# Design review: a nanobody against a DUF3151 domain-containing protein

Target, DUF3151 domain-containing protein: MTIHENLLGGPPPTHLPDDPEPRELLAKGTSPAEVAGRYPASSLAWAQLADDAFERGAAVESYAYARTGYHRGLDALRRSGWKGHGPVPWEHEPNRGFLRALHALARAAQAIGEQEEYERCTQFLKDSSEAAARTLG

Starting binder, a nanobody (VHH), numbered straight along the chain as shown: QVQLVESGGGLVQAGGSLRLSCAASGSVSGIIAMGWYRQAPGKQRELVAAITSSGSTDYADSVKGRFTISRDNAKNTVYLQMNSLKPGDTAVYYCNLLQDVDYRLYHYWGQGTQVTVSS

Structure prediction before any mutation:
Amino acid sequence: MTIHENLLGGPPPTHLPDDPEPRELLAKGTSPAEVAGRYPASSLAWAQLADDAFERGAAVESYAYARTGYHRGLDALRRSGWKGHGPVPWEHEPNRGFLRALHALARAAQAIGEQEEYERCTQFLKDSSEAAARTLG
Amino acid sequence: QVQLVESGGGLVQAGGSLRLSCAASGSVSGIIAMGWYRQAPGKQRELVAAITSSGSTDYADSVKGRFTISRDNAKNTVYLQMNSLKPGDTAVYYCNLLQDVDYRLYHYWGQGTQVTVSS
């Protein structure tokens, strides 16, 4: 008996629609701050800002950027049919802005001592995508 | 905080019916969804049925056409009508509630109610 056979009817995955322009601008070297200002509803640039701030040791800034990216991504999931459960696969590129923002929020929450939020976000990331948790961890 | 109280489980013969209830109490604002999960011995807990605050539903493929989830919005209560029960439906059934408190998502679980379907 395999887990997949015994888990028939698990919640369907959520696949966010592609949003290529913020991704393409970042790839061309446009600053994440400019991209976030132009596409504030997109999680990807906020996640990049959170990563960059964390690398500088600016954990509170990282927290603020990560929180913004996480909220935007959660709103997008809800608009795309996410019902509060089910996978958000890392393998689906348009999902990665949300998953990165969620990871960055967990990381920043831990750094500033918000332990309960760190634990919540870490578990949410694992529930959403084990692949993301492994890759970003 | 939120508390969930399940009822309606029991022993039934194959082909029979049961109706489960789950009442939510406490700080019940911000409910996104309520639902039923089940866990048979030695197996992982699996989603059976869920209903959102707007009334949208999901079902496991193994129960489609046999089980119906419904909600009484005024009572914050969900029901699972289980018809044409099979021995494979034997499990502990858990009520779940997902709450959104300012983008912080929390799950609450009931203690579970046993459903046993004899052949």

Every structure and every verdict on binding below was computed, and no experiment stands behind any of them.

## The CDR3 tip and its neighbors

The first mutant combined L105P and Y106P, adjacent positions in the binder's CDR3. Predicted binding was greatly reduced, and the reference stayed as it was. In the reference, Leu105 sat against the target's Leu74, Trp82 and Phe124, while Tyr106 lay on the target's Arg120. The model could not place the prolines reliably, so their new contacts are unknown. Proline is smaller than either residue it replaced and probably could not fill the same space. The two changes cannot be told apart.

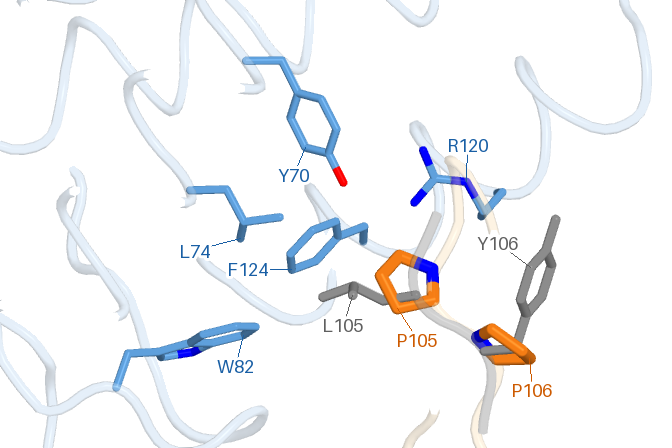
L105P and Y106P near target residues Tyr70, Leu74, Trp82, Arg120 and Phe124, with the old side chains gray, the new ones orange and the target blue; the mutant is laid onto the earlier design's pose. Only one of the repeated predictions is pictured each time, with dashes for its possible hydrogen bonds; the text goes by what most predictions agree on, which may be fewer bonds.

The next mutant paired Y59P in CDR2 with H107Y in CDR3. It too was predicted to bind far less well, and neither change was kept. Both original residues were marginal: Tyr59 had only slight contact with the target's Gly9, and His107 only slight contact with its Gly84. No dependable placement came out for the replacements. The contacts therefore do not explain so large a drop, and the blame cannot be divided.

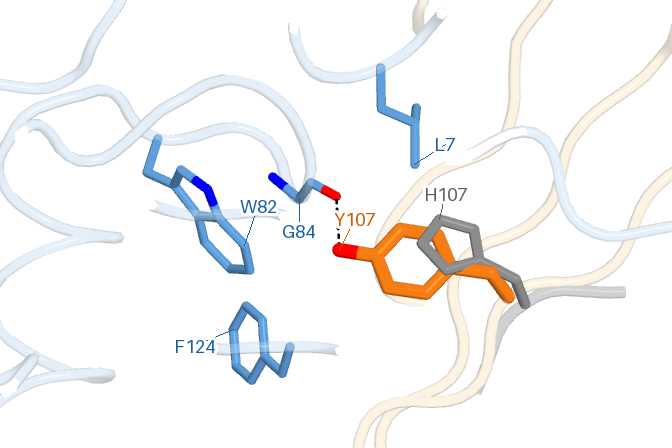
H107Y beside target residues Leu7, Trp82, Gly84 and Phe124.

R104H and Y106W, both in CDR3, made up the following mutant. The changes were expected to hurt binding badly, so the reference was retained. Arg104 had formed salt bridges with the target's Glu114 and Glu117 and lain against Arg120, despite the like charge of Arg67 nearby. Tyr106 had also rested on Arg120. The new side chains had no trustworthy position. Histidine carries a weaker positive charge than arginine, which may have cost the binder its hold on the glutamates; what the tryptophan contributed is unknown.

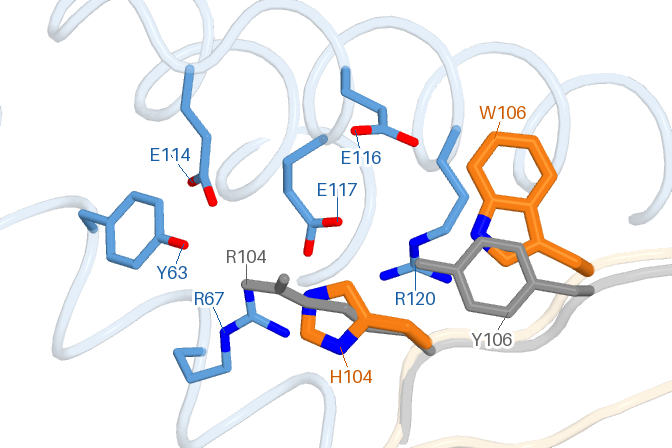
R104H and Y106W near target residues Tyr63, Arg67, Glu114, Glu116, Glu117 and Arg120.

Another CDR3 pair was L98I with Y103F. Predicted binding fell sharply, and the reference did not change. Leu98 had touched the target's Gly84. Tyr103 had done more: its backbone hydrogen-bonded to Tyr70, and its side chain lay against His71, Leu74 and Asp75, with a hydrogen bond to Asp75. The model gave no firm placement for either new residue. Phenylalanine lacks tyrosine's hydroxyl and cannot make that side-chain hydrogen bond, a likely part of the loss, though L98I may also have contributed.

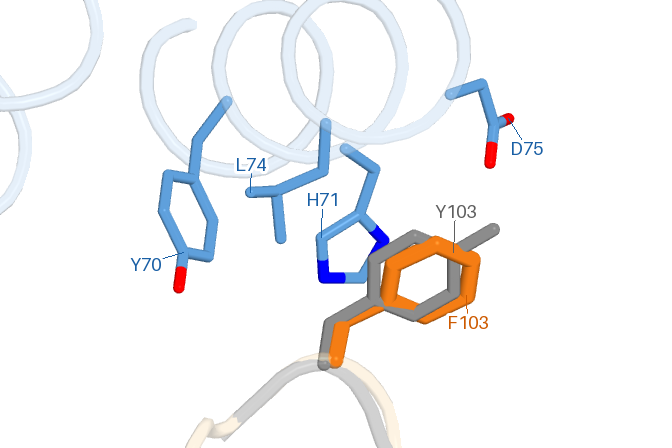
Y103F alongside target residues Tyr70, His71, Leu74 and Asp75.

## CDR3 positions 105 and 107, and CDR1 position 33

L105I was then combined with H107R. This mutant's predicted binding was improved, and both changes were carried into the reference. Ile105 kept the same three target neighbors as leucine: Leu74, Trp82 and Phe124. Arg107 went from histidine's slight contact to a salt bridge with the target's Asp127. Elsewhere, the binder's Ile32 moved from Arg78 to Trp82, Ala50 met His85, Asp58 no longer lay against Lys83, and Arg104 gave up its salt bridge with Glu114 and came near the like-charged Arg120. The new pairing of opposite charges at Asp127 probably helped, but the mutant does not separate it from L105I.

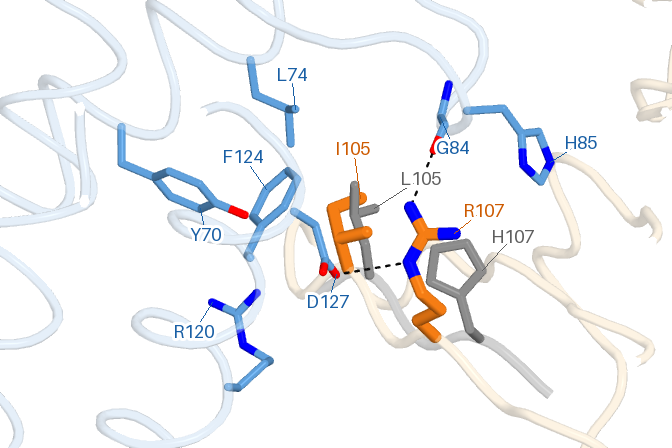
L105I and H107R near target residues Tyr70, Leu74, Gly84, His85, Arg120, Phe124 and Asp127.

A33N, in CDR1, was made on its own. It was expected to help, and it joined the reference. Ala33 had been close to the target's Lys83 and His85 without making much of either. Asn33 placed a side-chain hydrogen bond on the backbone of Lys83. Alanine has no polar group to offer there, so the gain plausibly came from that new bond.

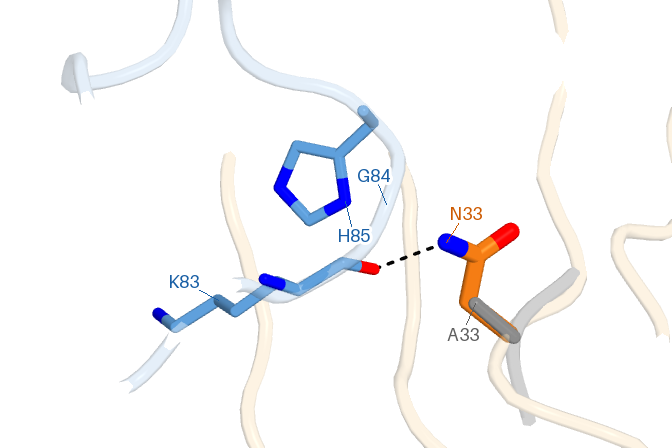
A33N beside target residues Lys83, Gly84 and His85.

## CDR3 positions 98, 103 and 104

The next mutant carried L98R and R107E. Predicted binding was reduced, and neither change was adopted. Leu98, by now lying against the target's Trp82 and Gly84, became an arginine that hydrogen-bonded to the backbone of Gly84 and rested on His85. Arg107 had bonded to the backbone of Gly84 and paired with Asp127; Glu107 instead faced Asp127 with the same negative charge. Ile32 gained contact with Gly84 and Asp58 with Lys83, but not enough to compensate. The charge clash at Asp127 is a reasonable suspect, with the share of L98R unresolved.

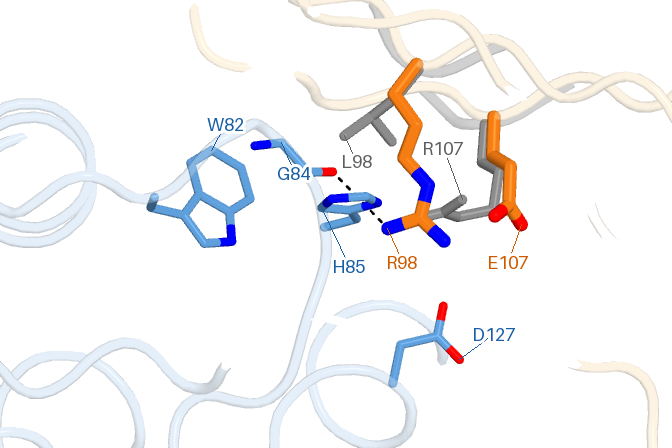
L98R and R107E near target residues Trp82, Gly84, His85 and Asp127.

R104W was tested alone. It was predicted to weaken binding, and the reference kept its arginine. Arg104 held a salt bridge with the target's Glu117 and lay on Arg120, with the positive charges of Arg67 and Arg120 close by. Trp104 kept the contact with Arg120 and made a hydrogen bond to Glu117, but could not form a salt bridge. Losing the positive charge beside Glu117 probably outweighed any relief from the neighboring arginines.

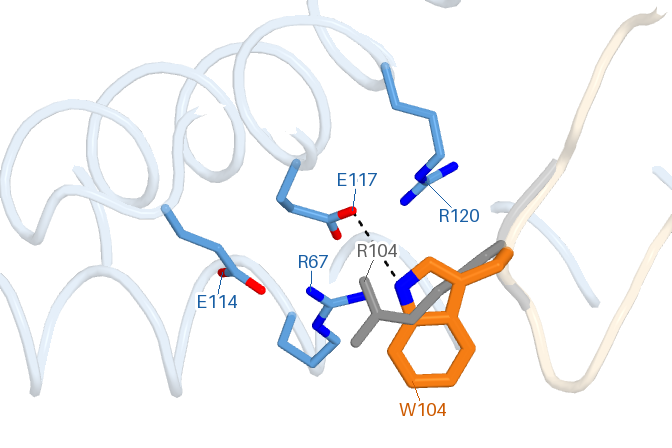
R104W among target residues Arg67, Glu114, Glu117 and Arg120.

L98W and Y103N came together in the next mutant. Predicted binding was greatly reduced, and the reference stood. Trp98 touched the target's Gly84 and His85 but no longer Trp82. Asn103 kept the backbone hydrogen bond to Tyr70 and the contact with His71, yet lost Leu74 and Asp75 and hydrogen-bonded to Arg78 instead. The whole binder shifted: Ile32 left Trp82 and Ile105 left Leu74, while Arg107 settled against Asp127. Asparagine is smaller than tyrosine and probably could not cover the same surface, but the bulky Trp98 may equally have driven the shift.

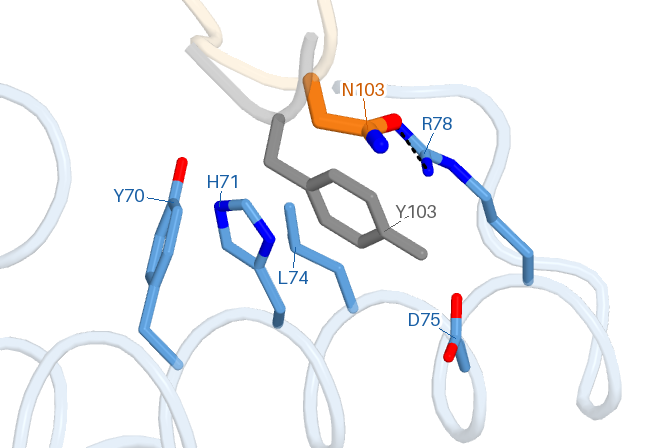
Y103N near target residues Tyr70, His71, Leu74, Asp75 and Arg78.

S56V in CDR2 was joined with Y103G in CDR3. The pair was expected to hurt binding severely and was not kept. Ser56 had hydrogen-bonded to the target's Lys83, whereas Val56 only grazed it. At 103, glycine retained the backbone hydrogen bond to Tyr70 and nothing more; contact with His71, Leu74 and Asp75 disappeared. Ile32 also lost Trp82. Glycine has no side chain to cover that patch, and valine cannot hydrogen-bond through its side chain, so both changes plausibly contributed.

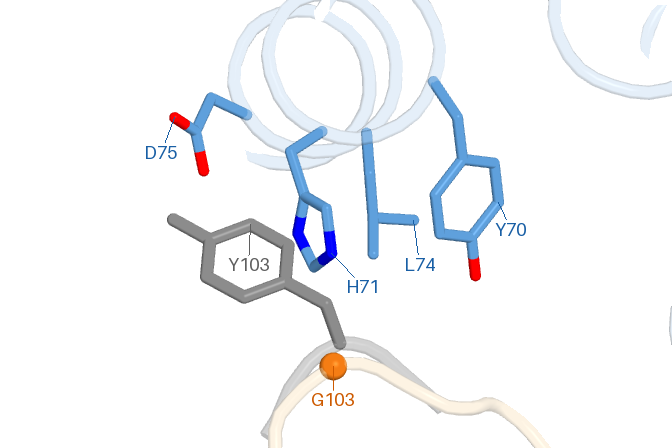
Y103G beside target residues Tyr70, His71, Leu74 and Asp75.

The same region was altered again by L98T with Y103K. Predicted binding was improved, and both changes entered the reference. Thr98 kept contact with the target's Gly84 but gave up Trp82, while Ile32 gained contact with Gly84. Lys103 kept the backbone hydrogen bond to Tyr70 and lay against His71 and Leu74; tyrosine's hydrogen bond to Asp75 gave way to a salt bridge. A positive charge suits the negative Asp75, which may account for much of the gain, although the part played by L98T was not isolated.

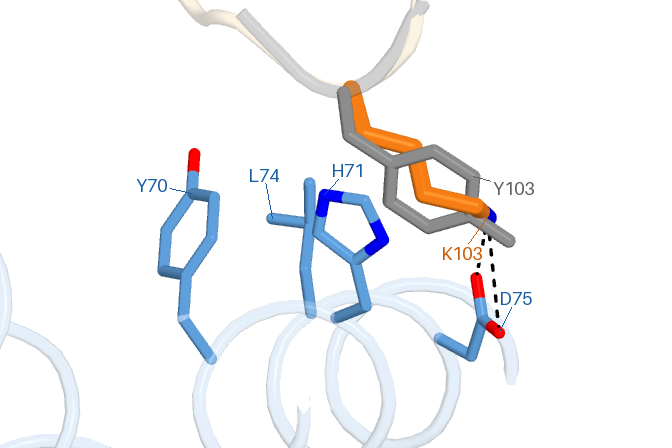
Y103K near target residues Tyr70, His71, Leu74 and Asp75.

## CDR3 position 107 and the contacts around it

K103R and R107Y formed the next mutant. Predicted binding was reduced, and the reference kept Lys103 and Arg107. Arg103 reproduced every contact of the lysine, including the salt bridge with the target's Asp75. Tyr107 still hydrogen-bonded to the backbone of Gly84 but lost the salt bridge with Asp127. It lay against the target's Ile3, as did the binder's Tyr37 and Trp109, and Leu47 reached Gly10; Asp58 lost its hydrogen bond to His85. Since position 103 looked unchanged, the missing charge pair at Asp127 is the likelier cause, though not a proven one.

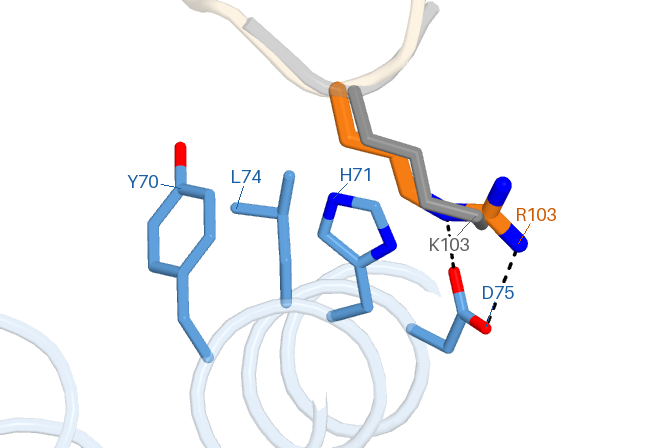
K103R beside target residues Tyr70, His71, Leu74 and Asp75.

A50L in CDR2 accompanied R107T in CDR3. Predicted binding dropped steeply, and neither was retained. Leu50 turned a slight contact with the target's His85 into a fuller one. Thr107 had no lasting contact with the target, losing both the hydrogen bond to the backbone of Gly84 and the salt bridge with Asp127. Threonine is short and uncharged, so it could not replace arginine's charge pairing. Whether the larger Leu50 also did harm cannot be read from the pair.

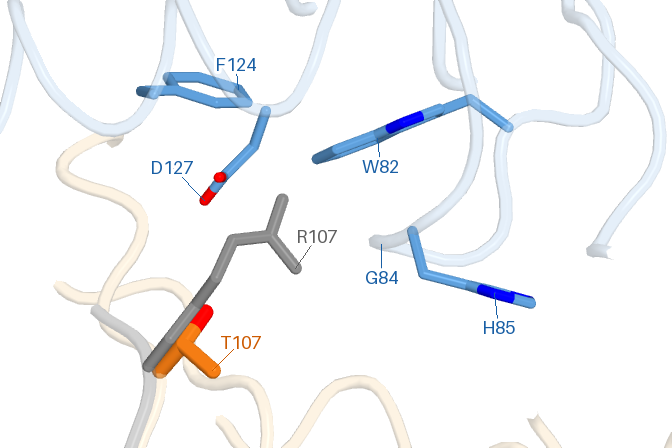
R107T near target residues Trp82, Gly84, His85, Phe124 and Asp127.

## CDR3 positions 105 and 100, and CDR1 position 32

I105L was a single change. It was predicted to bind far less well, and isoleucine stayed in the reference. Leu105 still met the target's Trp82 and Phe124, and its backbone hydrogen-bonded to Arg120, but it lost Leu74. Arg104 regained a salt bridge with Glu114 and contact with Glu117, while Ile32 and Thr98 both left Gly84. The two side chains are equally greasy and similar in size, so their differing shape may have upset the fit; the contacts alone do not fully account for so large a loss.

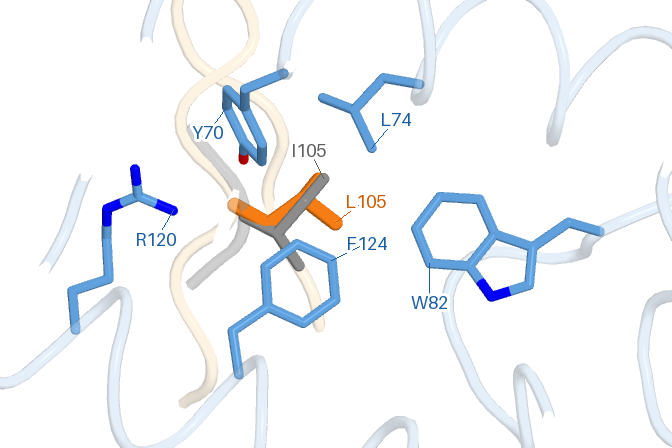
I105L among target residues Tyr70, Leu74, Trp82, Arg120 and Phe124.

D100Y and R104H were next combined. Predicted binding was greatly reduced, and both changes were dropped. In the reference, Asp100 formed a salt bridge with the target's Arg78, and Arg104 formed one with Glu117 while resting on Arg120. The model could not settle on a position for either replacement. Tyrosine has no charge to offer Arg78 and histidine only a weak one for Glu117, so weaker charge pairing is a fair inference, without a way to apportion it.

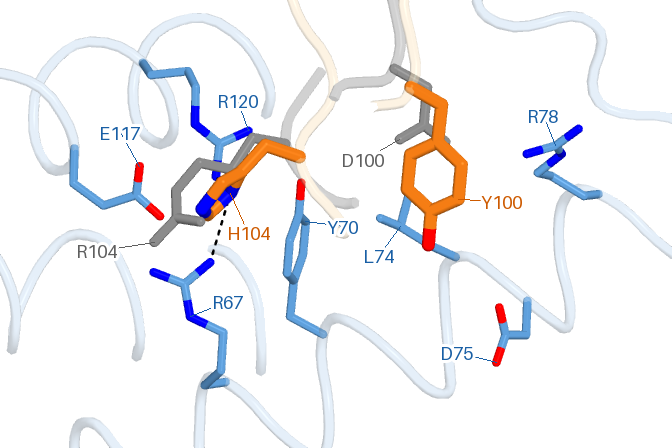
D100Y and R104H near target residues Arg67, Tyr70, Leu74, Asp75, Arg78, Glu117 and Arg120.

I105R was paired with R107A. The mutant was expected to bind much more poorly, leaving the reference as before. Ile105 had been surrounded by the target's Leu74, Trp82 and Phe124, and Arg107 had held Asp127 and the backbone of Gly84. Neither new side chain could be placed with confidence. A charged arginine is a poor match for a greasy patch, and alanine cannot pair with Asp127; either could have caused the loss.

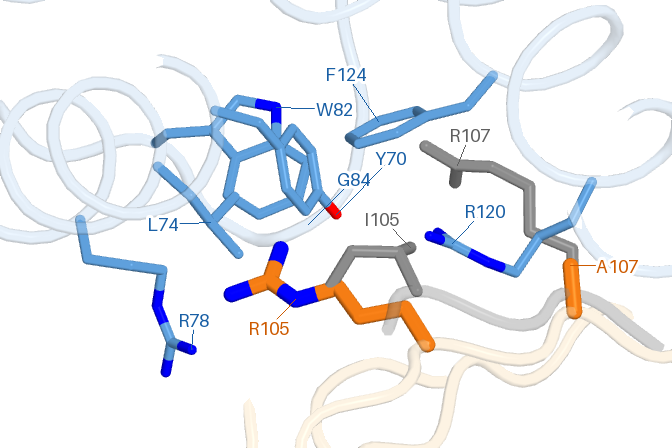
I105R and R107A near target residues Tyr70, Leu74, Arg78, Trp82, Gly84, Arg120 and Phe124, with the mutant laid onto the earlier design's pose.

I32L in CDR1 was combined with D100M in CDR3. Predicted binding was essentially unchanged, and the reference was kept. Ile32 had lain against the target's Arg78 and Gly84; Leu32 made only light contact with Arg78, Trp82, Lys83 and Gly84. Met100 gave up the salt bridge with Arg78 and sat against Leu74, where Lys103 no longer did. The greasy contact with Leu74 may have offset the lost charge pair, but the two changes could also have balanced each other.

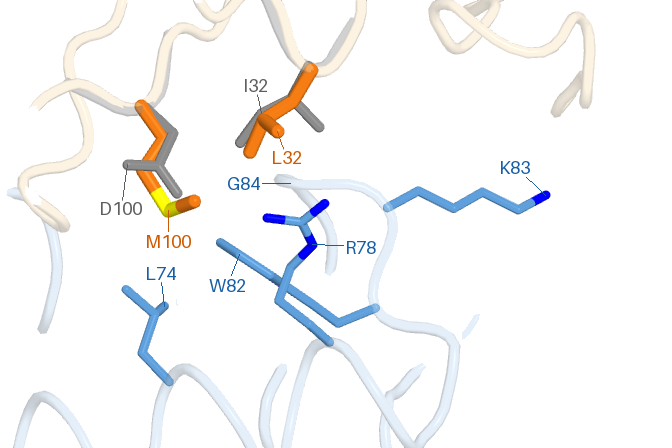
I32L and D100M near target residues Leu74, Arg78, Trp82, Lys83 and Gly84.

## The final interface

The best design overall was the reference carrying A33N, L98T, Y103K, L105I and H107R. Its predicted binding was far better than the starting design's, and its modelled interface was confident.

Final binder: QVQLVESGGGLVQAGGSLRLSCAASGSVSGIINMGWYRQAPGKQRELVAAITSSGSTDYADSVKGRFTISRDNAKNTVYLQMNSLKPGDTAVYYCNLTQDVDKRIYRYWGQGTQVTVSS

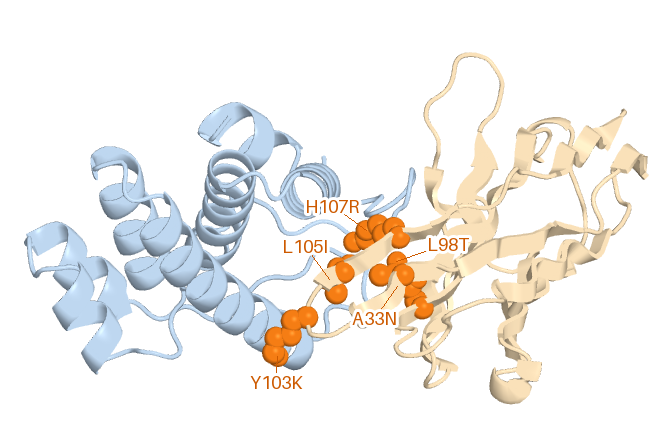
The whole final complex, with the target pale blue, the binder pale orange and the side chains that differ from the start shown as orange spheres.

## What this target favors in a binder

The predictions favor a CDR3 that sets a greasy residue among charged ones. At 105, facing the target's Leu74, Trp82 and Phe124, they favor isoleucine; leucine alone was much worse, and arginine and proline failed in company with other changes. At 104, they favor arginine beside Glu117. Tryptophan alone was worse, and histidine fell short in both pairs that contained it.

At 107, arginine is favored for its reach to Asp127 and the backbone of Gly84. Glutamate, tyrosine, threonine and alanine all accompanied losses, but always with a second change, so the case is consistent rather than isolated. At 103, a positive side chain facing Asp75 looks best. Lysine arrived in an improved pair, and arginine kept its contacts in a mutant that lost ground, while phenylalanine, asparagine and glycine appeared only in much weaker ones. Threonine at 98 came in with that lysine, so its own value is uncertain; isoleucine, arginine and tryptophan there all accompanied losses.

In CDR1, asparagine at 33 is the clearest single gain, through its bond to the backbone of Lys83. Serine 56 and aspartate 58 also meet Lys83; replacing the serine with valine coincided with a large loss, and the aspartate was never varied. Position 100 seems more tolerant, since methionine with I32L cost nothing overall, although tyrosine with R104H did poorly.

The predictions advise against negative charge near Asp127, charge in the greasy patch around Leu74, Trp82 and Phe124, and small or uncharged replacements where an arginine pairs with an acid. They also give no support to proline at 59, 105 or 106, though it was never tried alone.